Q: The target is a UPF0033 domain-containing protein: MSKPLHADAEWDAGDLGCGELVLDLRKRLRAMPGGVLKVVARDIGASEDLPAWCRLTGNELLAHDPDTTSFWIRSRS

The starting binder is a 94-residue minibinder: HRAAALLRSRRERRRLVRRFFEILFRQIDAAIALGLPPGRGIKLAPLASVADEMVPEDREAAADILEGVLRMPSPREQRAYAERSFDRFMRRLQ

The two are predicted to dock like this:
């Protein structure tokens, strides 16, 4: 990474499975409308499911770094 | 004609909703059979792929239903919630 990406908050979701992860994610994003949340998610399925969840819910996936399992998501509000 | 086009559009909407719930039911039924907890048995990517083809109104409804499913405390309760939601969705599209 040549430079850090902007985030208004960071959350390490650890090894949470995607079903649990996205419920907590929804809660956090609703608390920061229009804000950018950096999420670290180590569940193996997150690389497919988080982009899918963003498409499904209208939240914007700004970037994904597979080396650090990090996702930058802008809240739809 | 315009009436016929609306009927074809509604049929296409029902087809996509059926496909979405077929995938969801299959996943929940597998989770029940494997004894998985409610947060581990549902893969979002195949569901989102179907929802991408939906009109925005239906996609938003599907997303809301999926969130409700994920909040259920067991796969059996997820299954019941999904079944009720499917029936209600299909009635709206008749």
């Amino acid at each position: 990474m040549s430079k850090p990406l902007h985030a208004d908050a960071e959350w390490d979701a650890g090894d949470l499975g995607c079903g649990e992860l996205v419920l907590d994610l929804r809660k956090r994003l609703r608390a920061m409308p229009g804000g950018v949340l950096k999420v670290v998610a180590r569940d193996i399925g997150a690389s497919e499911d988080l982009p899918a969840w963003c498409r499904l819910t209208g939240n914007e996936l700004l970037a994904h770094d597979p080396d650090t399992t990090s996702f930058w998501i802008r809240s739809r509000s | 004609h315009r009436a016929a086009a609306l009927l074809r559009s509604r049929r296409e909407r029902r087809r996509l909703v059926r496909r979405f719930f077929e995938i969801l039911f299959r996943q929940i039924d597998a989770a029940i059979a494997l004894g998985l907890p409610p947060g581990r048995g549902i893969k979002l990517a195949p569901l989102a792929s179907v929802a991408d083809e939906m009109v925005p109104e239906d996609r938003e409804a599907a997303a809301d239903i999926l969130e409700g499913v994920l909040r259920m405390p067991s796969p059996r309760e997820q299954r019941a919630y999904a079944e009720r939601s499917f029936d209600r969705f299909m009635r709206r599209l008749q």

Where do they meet?

A: Mainly on the target's helices. Val22, Leu23, Ala52, Trp53 and Leu56 offer nonpolar surface, with charged groups from Arg26, Arg30, Glu48, Asp49, Arg55 and the loop residue Arg76. The binder presents its second and third helices and a loop. All structures and binding effects here come from computation, not measurement. Each variant is built on the best design so far and compared with it.

Q: The binder's loop residue Gly39 hydrogen-bonds to the target's Gly19, backbone to backbone. Its Leu44 contacts target Val22, Asp49 and Trp53. Is binding worse or better with Gly39→Asn and Leu44→Met?

A: Better, by prediction, and both changes carry forward. Asn39 rests against Gly19, and Met44 keeps Asp49 and Trp53. The binder's Leu66 and Leu70 gain contact with Trp53, and its Glu67 with target Arg30. Flexible methionine may let the third helix settle closer, though neither change is isolated.

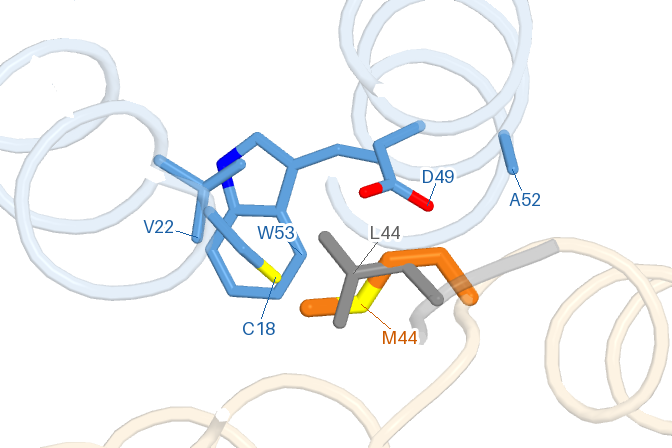
Leu44→Met near target Val22, Asp49 and Trp53, with the old side chain gray, the new one orange and target residues blue. The close-ups each come from a single predicted structure, whose polar contacts are dashed; only those that persist from model to model count as bonds in the text.

Q: Binder Asp52 forms a salt bridge with target Arg55, and Glu67 with Arg26 and Arg30. Does binding get worse or better with Asp52→Glu and Glu67→Trp?

A: Much worse, most likely. Glu52 keeps its bridge. Trp67 spreads over Val22, Leu23, Arg26 and Trp53, but that packing apparently cannot replace the lost charge pairing.

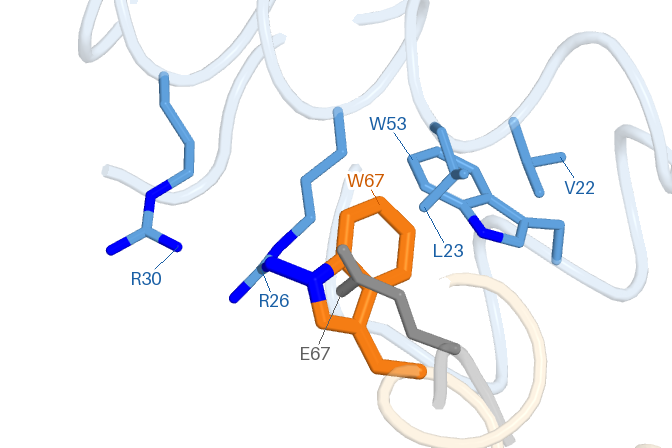
Glu67→Trp among target Val22, Leu23, Arg26, Arg30 and Trp53.

Q: Suppose Asp52→Tyr and Arg59→Trp were introduced. Asp52 pairs with target Arg55, while Arg59, on the third helix, grazes Arg55 and Leu56. What would happen?

A: Binding would probably weaken greatly. Trp59 lies against Leu56, Tyr52 only brushes it, and the binder shifts. Losing the Arg55 bridge and accommodating bulky rings could both contribute.

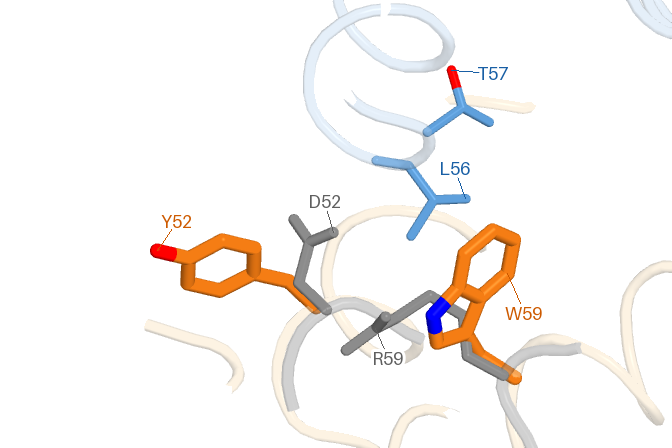
Asp52→Tyr and Arg59→Trp near target Leu56 and Thr57, with the old binder overlaid on the new pose.

Q: Phe20, on the binder's first helix, skims target Leu56, and Leu66 rests on Trp53. Is combining Phe20→Tyr with Leu66→Tyr favourable or unfavourable?

A: Strongly unfavourable, in the prediction. No reliable bound arrangement emerges, so contacts cannot explain it. Hydroxyl-bearing rings may suit this nonpolar patch poorly.

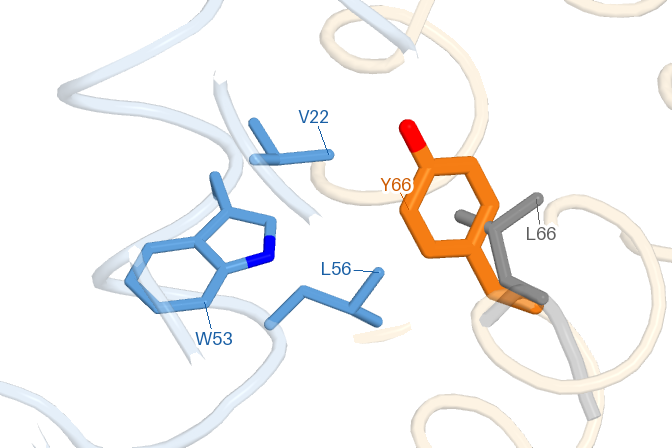
Leu66→Tyr near target Val22, Trp53 and Leu56.

Q: Binder Met44 contacts target Asp49 and Trp53. Is binding worse or better with Met44→Gly plus Phe20→Tyr, beside target Leu56?

A: Far worse, as modelled. Tyr20 still skims Leu56. Gly44 retains a backbone hydrogen bond to Asp49 but has no side chain to cover Trp53. Glycine may also loosen the second helix.

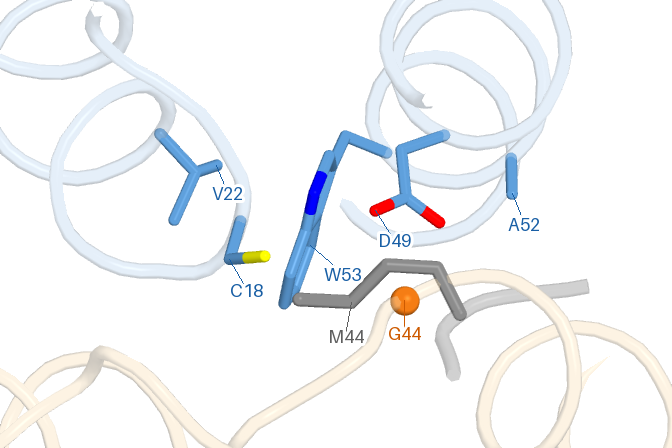
Met44→Gly near target Val22, Asp49, Ala52 and Trp53.

Q: Does binding get worse or better with Met44→Gly and Glu67→Phe, replacing the binder's contact with Trp53 at 44 and its partner for target Arg26 and Arg30?

A: Most likely much worse. Gly44 hardly reaches the target. Phe67 contacts Val22, Leu23, Arg26, Trp53 and Thr57, yet a broad footprint seems not to offset losing methionine's packing and glutamate's charge.

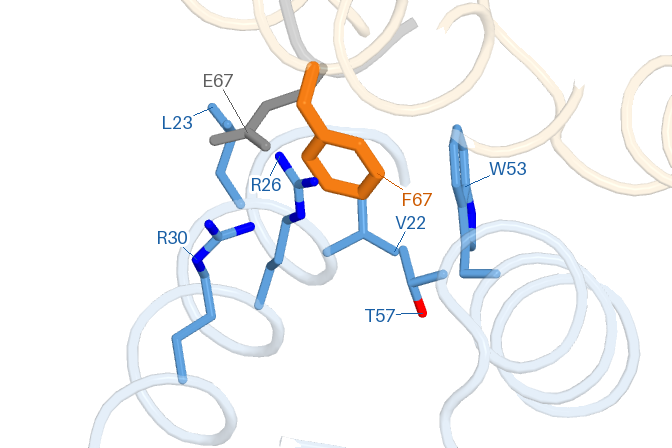
Glu67→Phe among target Val22, Leu23, Arg26, Arg30, Trp53 and Thr57.

Q: Binder Leu70 lies against target Leu23 and Trp53, a helical turn from Glu67 and its arginine partners. What would Glu67→Pro with Leu70→Thr do?

A: It would probably weaken binding sharply. Pro67 touches Arg26 without a salt bridge, and Thr70 just grazes Leu23. Proline may distort the helix, while small, polar threonine covers little nonpolar surface.

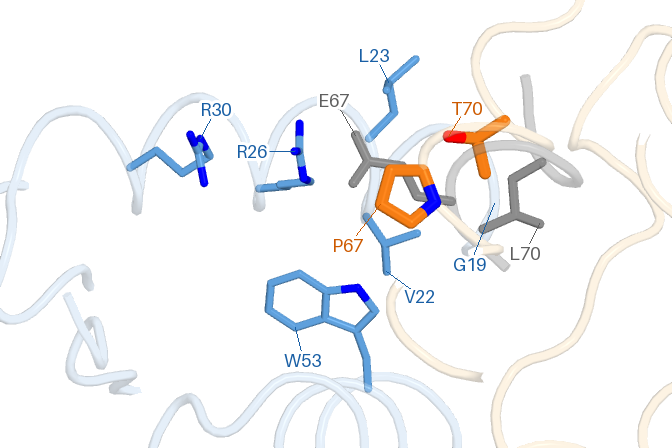
Glu67→Pro and Leu70→Thr near target Leu23, Arg26, Arg30 and Trp53.

Q: Binder Ala45 lightly touches target Ala52 and Arg55, and Met72, in a loop, has no lasting contact. State whether Ala45→Val with Met72→Gln is favourable or unfavourable.

A: Favourable, by prediction, and this becomes the best design so far. Val45 reaches target Glu48, although Met44's backbone bond to Asp49 goes. Gln72 stays clear of the target. Valine's extra bulk may help, but the credit cannot be divided.

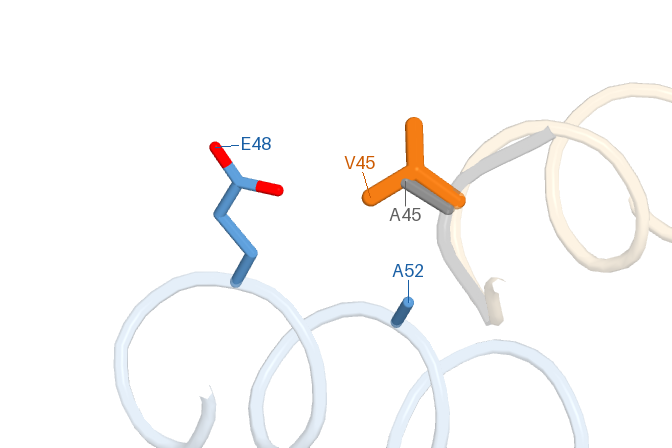
Ala45→Val beside target Glu48 and Ala52.

Q: The binder's Arg59 now leans on target Leu56, and its Arg71 on Leu23. Is binding worse or better with Arg59→Phe and Arg71→Ile?

A: Predicted to be far worse. There is no dependable pose from which to read a cause. Arginine's long stem and water-friendly tip may suit these positions better than purely nonpolar groups.

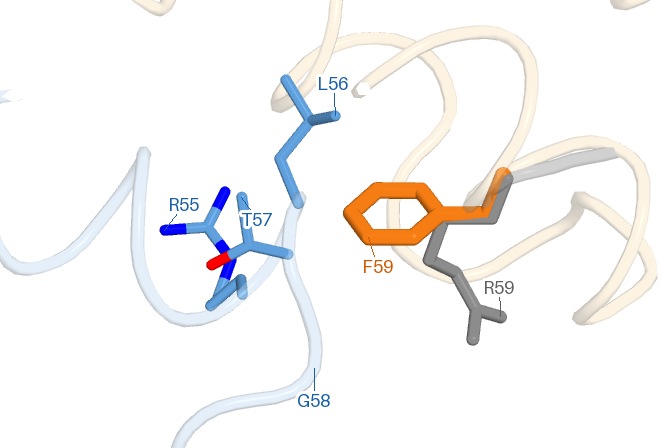
Arg59→Phe near target Arg55, Leu56 and Thr57, with the variant overlaid on the earlier design's pose.

Q: Binder Val45 contacts target Glu48, and Ala63 sits against Leu56 and Thr57. Does binding get worse or better with Val45→His and Ala63→Thr?

A: Worse, most likely. Thr63 adds a hydrogen bond to Leu56's backbone, but His45 loses Glu48, and binder Glu60 and Asp64 lose bridges to target Arg76 and Arg30, respectively. The new bond apparently fails to compensate.

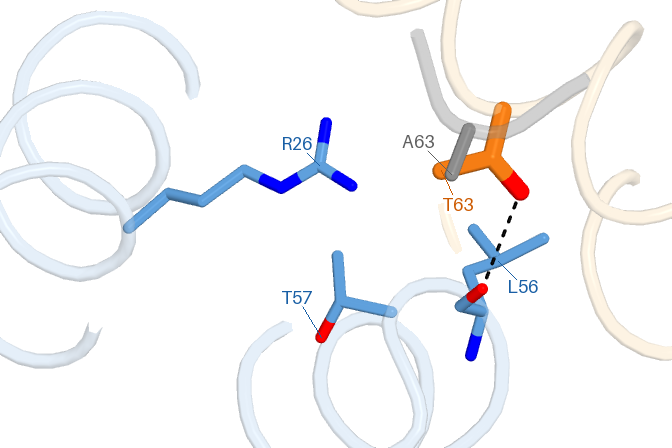
Ala63→Thr near target Arg26, Leu56 and Thr57.

Q: Suppose Ala63→Val and Asp64→Glu were introduced, where alanine meets target Leu56 and Thr57 and aspartate pairs with Arg26 and Arg30. What would happen?

A: Binding would probably fall steeply. Val63 keeps only Leu56, Glu64 finds no steady partner, and binder Leu66 and Leu70 leave Trp53. Larger side chains here may displace the third helix, even with charge preserved.

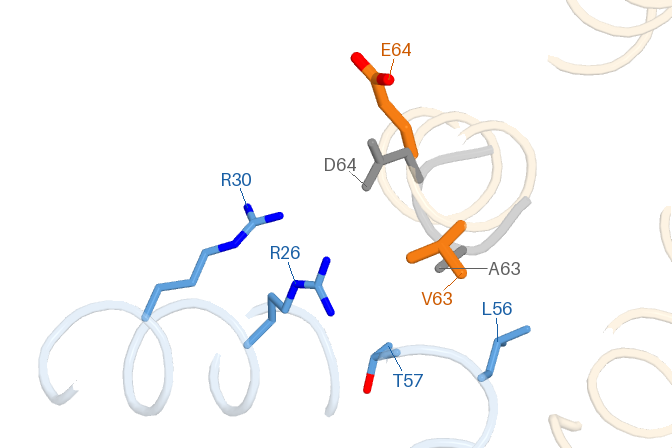
Ala63→Val and Asp64→Glu near target Arg26, Arg30, Leu56 and Thr57.

Q: Binder Leu6 makes no sustained contact, while Glu67 touches target Leu23 and bridges Arg26 and Arg30. Is Leu6→Ala with Glu67→Asp favourable or unfavourable?

A: Unfavourable, as computed. Ala6 remains off the interface. Asp67 touches Arg26 but forms neither bridge, and binder Leu66 and Leu70 lose Trp53. Glutamate's reach seems to matter along with its charge.

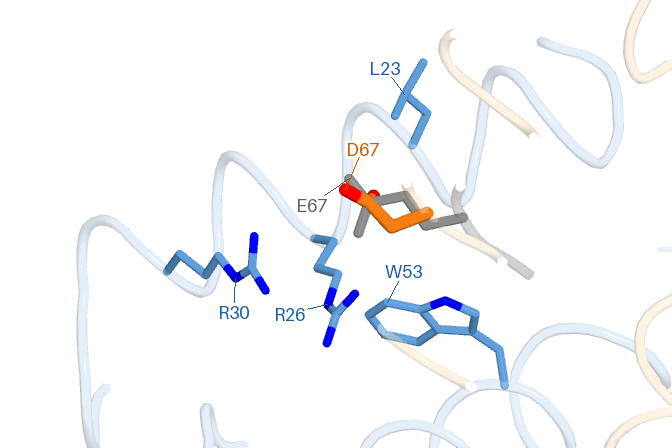
Glu67→Asp near target Leu23, Arg26, Arg30 and Trp53.

Q: Binder Ala62 has no regular partner, and Leu66 meets target Trp53. Is binding worse or better with Ala62→Ile and Leu66→Phe?

A: Much worse, in the model. Ile62 brushes target Leu56, and Phe66 trades Trp53 for Leu56. Binder Arg71 ends up near the like charges of target Arg26 and Arg30, suggesting that added bulk misaligns the helix.

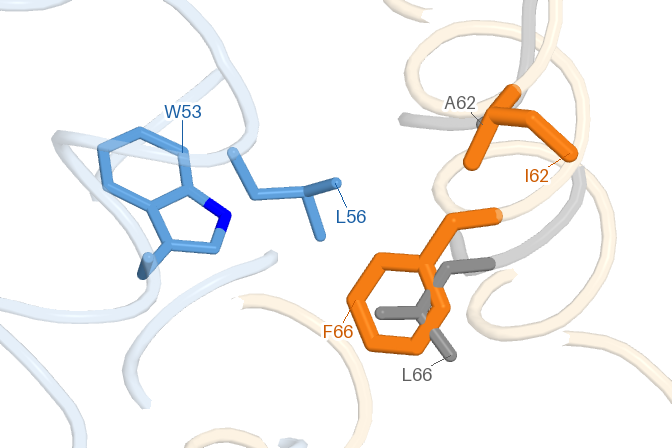
Ala62→Ile and Leu66→Phe beside target Trp53 and Leu56.

Q: Does binding get worse or better with Leu47→Tyr, at a position without steady target contact, and Leu66→Ile, against target Trp53?

A: Most likely worse. Tyr47 stays off the target, while Ile66 touches Trp53 and Leu56. However, binder Leu70 loses Trp53 and Ala48 loses target Ala52. Isoleucine's branching near the backbone may disturb neighbouring packing, though tyrosine could contribute.

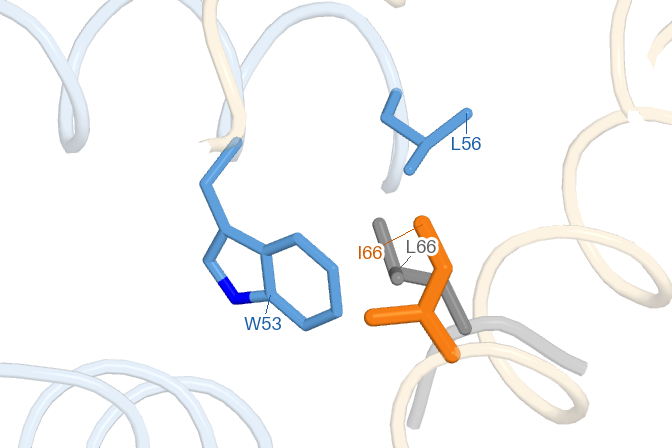
Leu66→Ile beside target Trp53 and Leu56.

Q: Binder Ala48 faces target Ala52, and Arg71 rests on Leu23. What would happen with Ala48→Val and Arg71→Lys?

A: Binding would probably weaken. Val48 adds contact with Arg55 and Leu56, Lys71 keeps Leu23, and binder Ala63 loses Thr57. The contacts give no clear explanation, though the space at 48 may be tight.

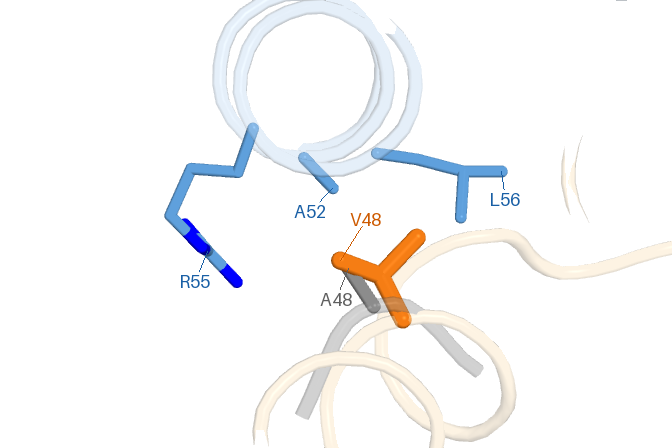
Ala48→Val near target Ala52, Arg55 and Leu56.

Q: Binder Glu60 pairs with target Arg76, and Arg71 contacts Leu23. State whether Glu60→Trp with Arg71→Phe is favourable or unfavourable.

A: Predicted to be unfavourable. Phe71 reaches Leu23, Arg26 and Lys27, but Trp60 makes no lasting contact, and binder Asp64 loses its bridges to Arg26 and Arg30. The lost charge pairing probably outweighs the added packing.

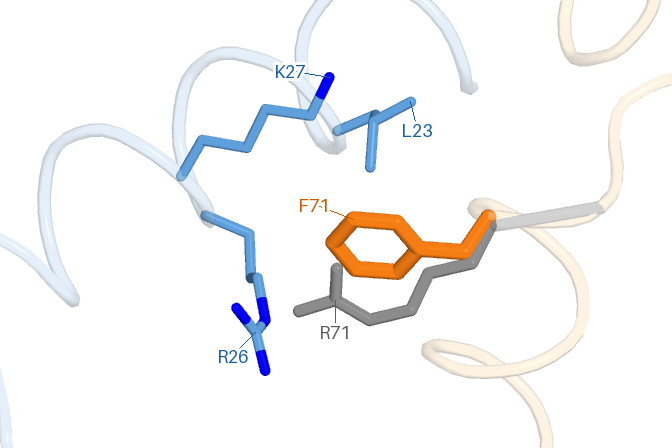
Arg71→Phe near target Leu23, Arg26 and Lys27, with the old binder overlaid on the new pose.

Q: Binder Ala51 grazes target Leu56, and Glu67 bridges Arg26 and Arg30. Is binding worse or better with Ala51→Ile and Glu67→Phe?

A: Far worse, by prediction, with no trustworthy pose to inspect. Removing the acid at 67 is a plausible cause, as in earlier variants, but isoleucine's part is unknown.

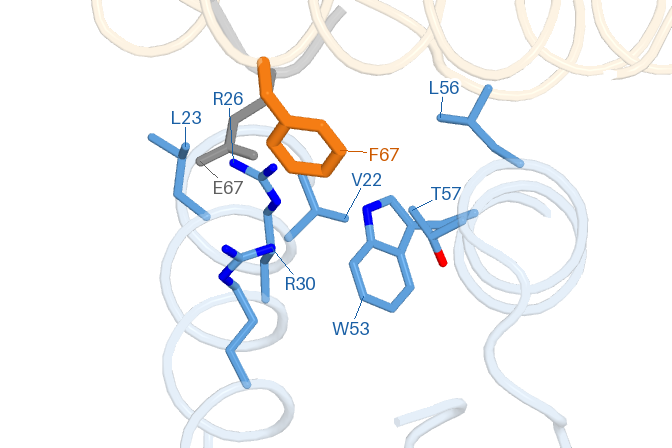
Glu67→Phe near target Leu23, Arg26, Arg30 and Trp53.

Q: Binder Val45 touches target Glu48, and Leu70 touches Leu23 and Trp53. Does binding get worse or better with Val45→Lys and Leu70→Ile?

A: Most likely neither, so the changes are not kept. Lys45 still lies against Glu48, and Ile70 holds Leu23 while exchanging Trp53 for Gly19. Comparable packing may explain the similar result.

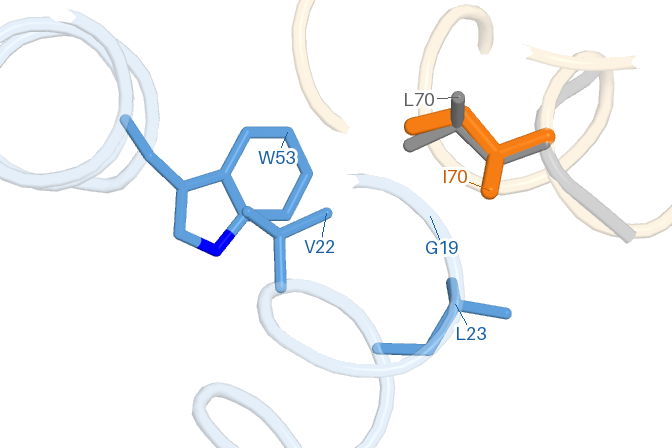
Leu70→Ile near target Gly19, Val22, Leu23 and Trp53.

Q: Which design is best overall?

A: The one carrying Gly39→Asn, Leu44→Met, Ala45→Val and Met72→Gln. It is predicted to bind far better than the starting design, with a confidently modelled interface.

Its sequence is: HRAAALLRSRRERRRLVRRFFEILFRQIDAAIALGLPPNRGIKMVPLASVADEMVPEDREAAADILEGVLRQPSPREQRAYAERSFDRFMRRLQ

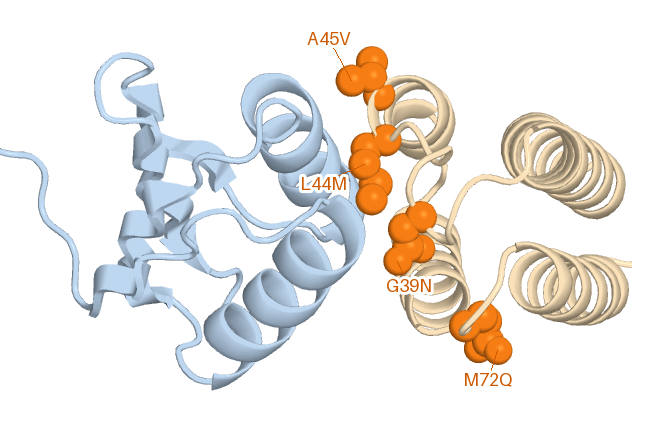
The final complex, with the target pale blue, the binder pale orange and side chains that differ from the start as orange spheres.

Q: What does this target want from a binder?

A: The predictions favour a nonpolar centre bordered by well-placed acids, although every variant pairs changes, so individual preferences are inferred. Around the target's Trp53 and Leu23, they favour methionine at binder position 44, leucine at 66, and leucine or perhaps isoleucine at 70. Small alanines suit 48 and 63, against target Ala52, Leu56 and Thr57. Asparagine at 39 meets target Gly19, and valine or perhaps lysine at 45 meets Glu48.

For the target's arginines, they favour binder Asp52 opposite Arg55, Glu60 opposite Arg76, and Asp64 and Glu67 opposite Arg26 and Arg30. The binder's own arginines at 59 and 71 appear worth keeping.

They argue against replacing those acids with aromatic rings, altering side-chain length at 64 or 67, putting rings at 66, and introducing glycine at 44 or proline at 67. Extra contacts repeatedly accompany weaker predicted binding when existing salt bridges or packing on Trp53 are lost.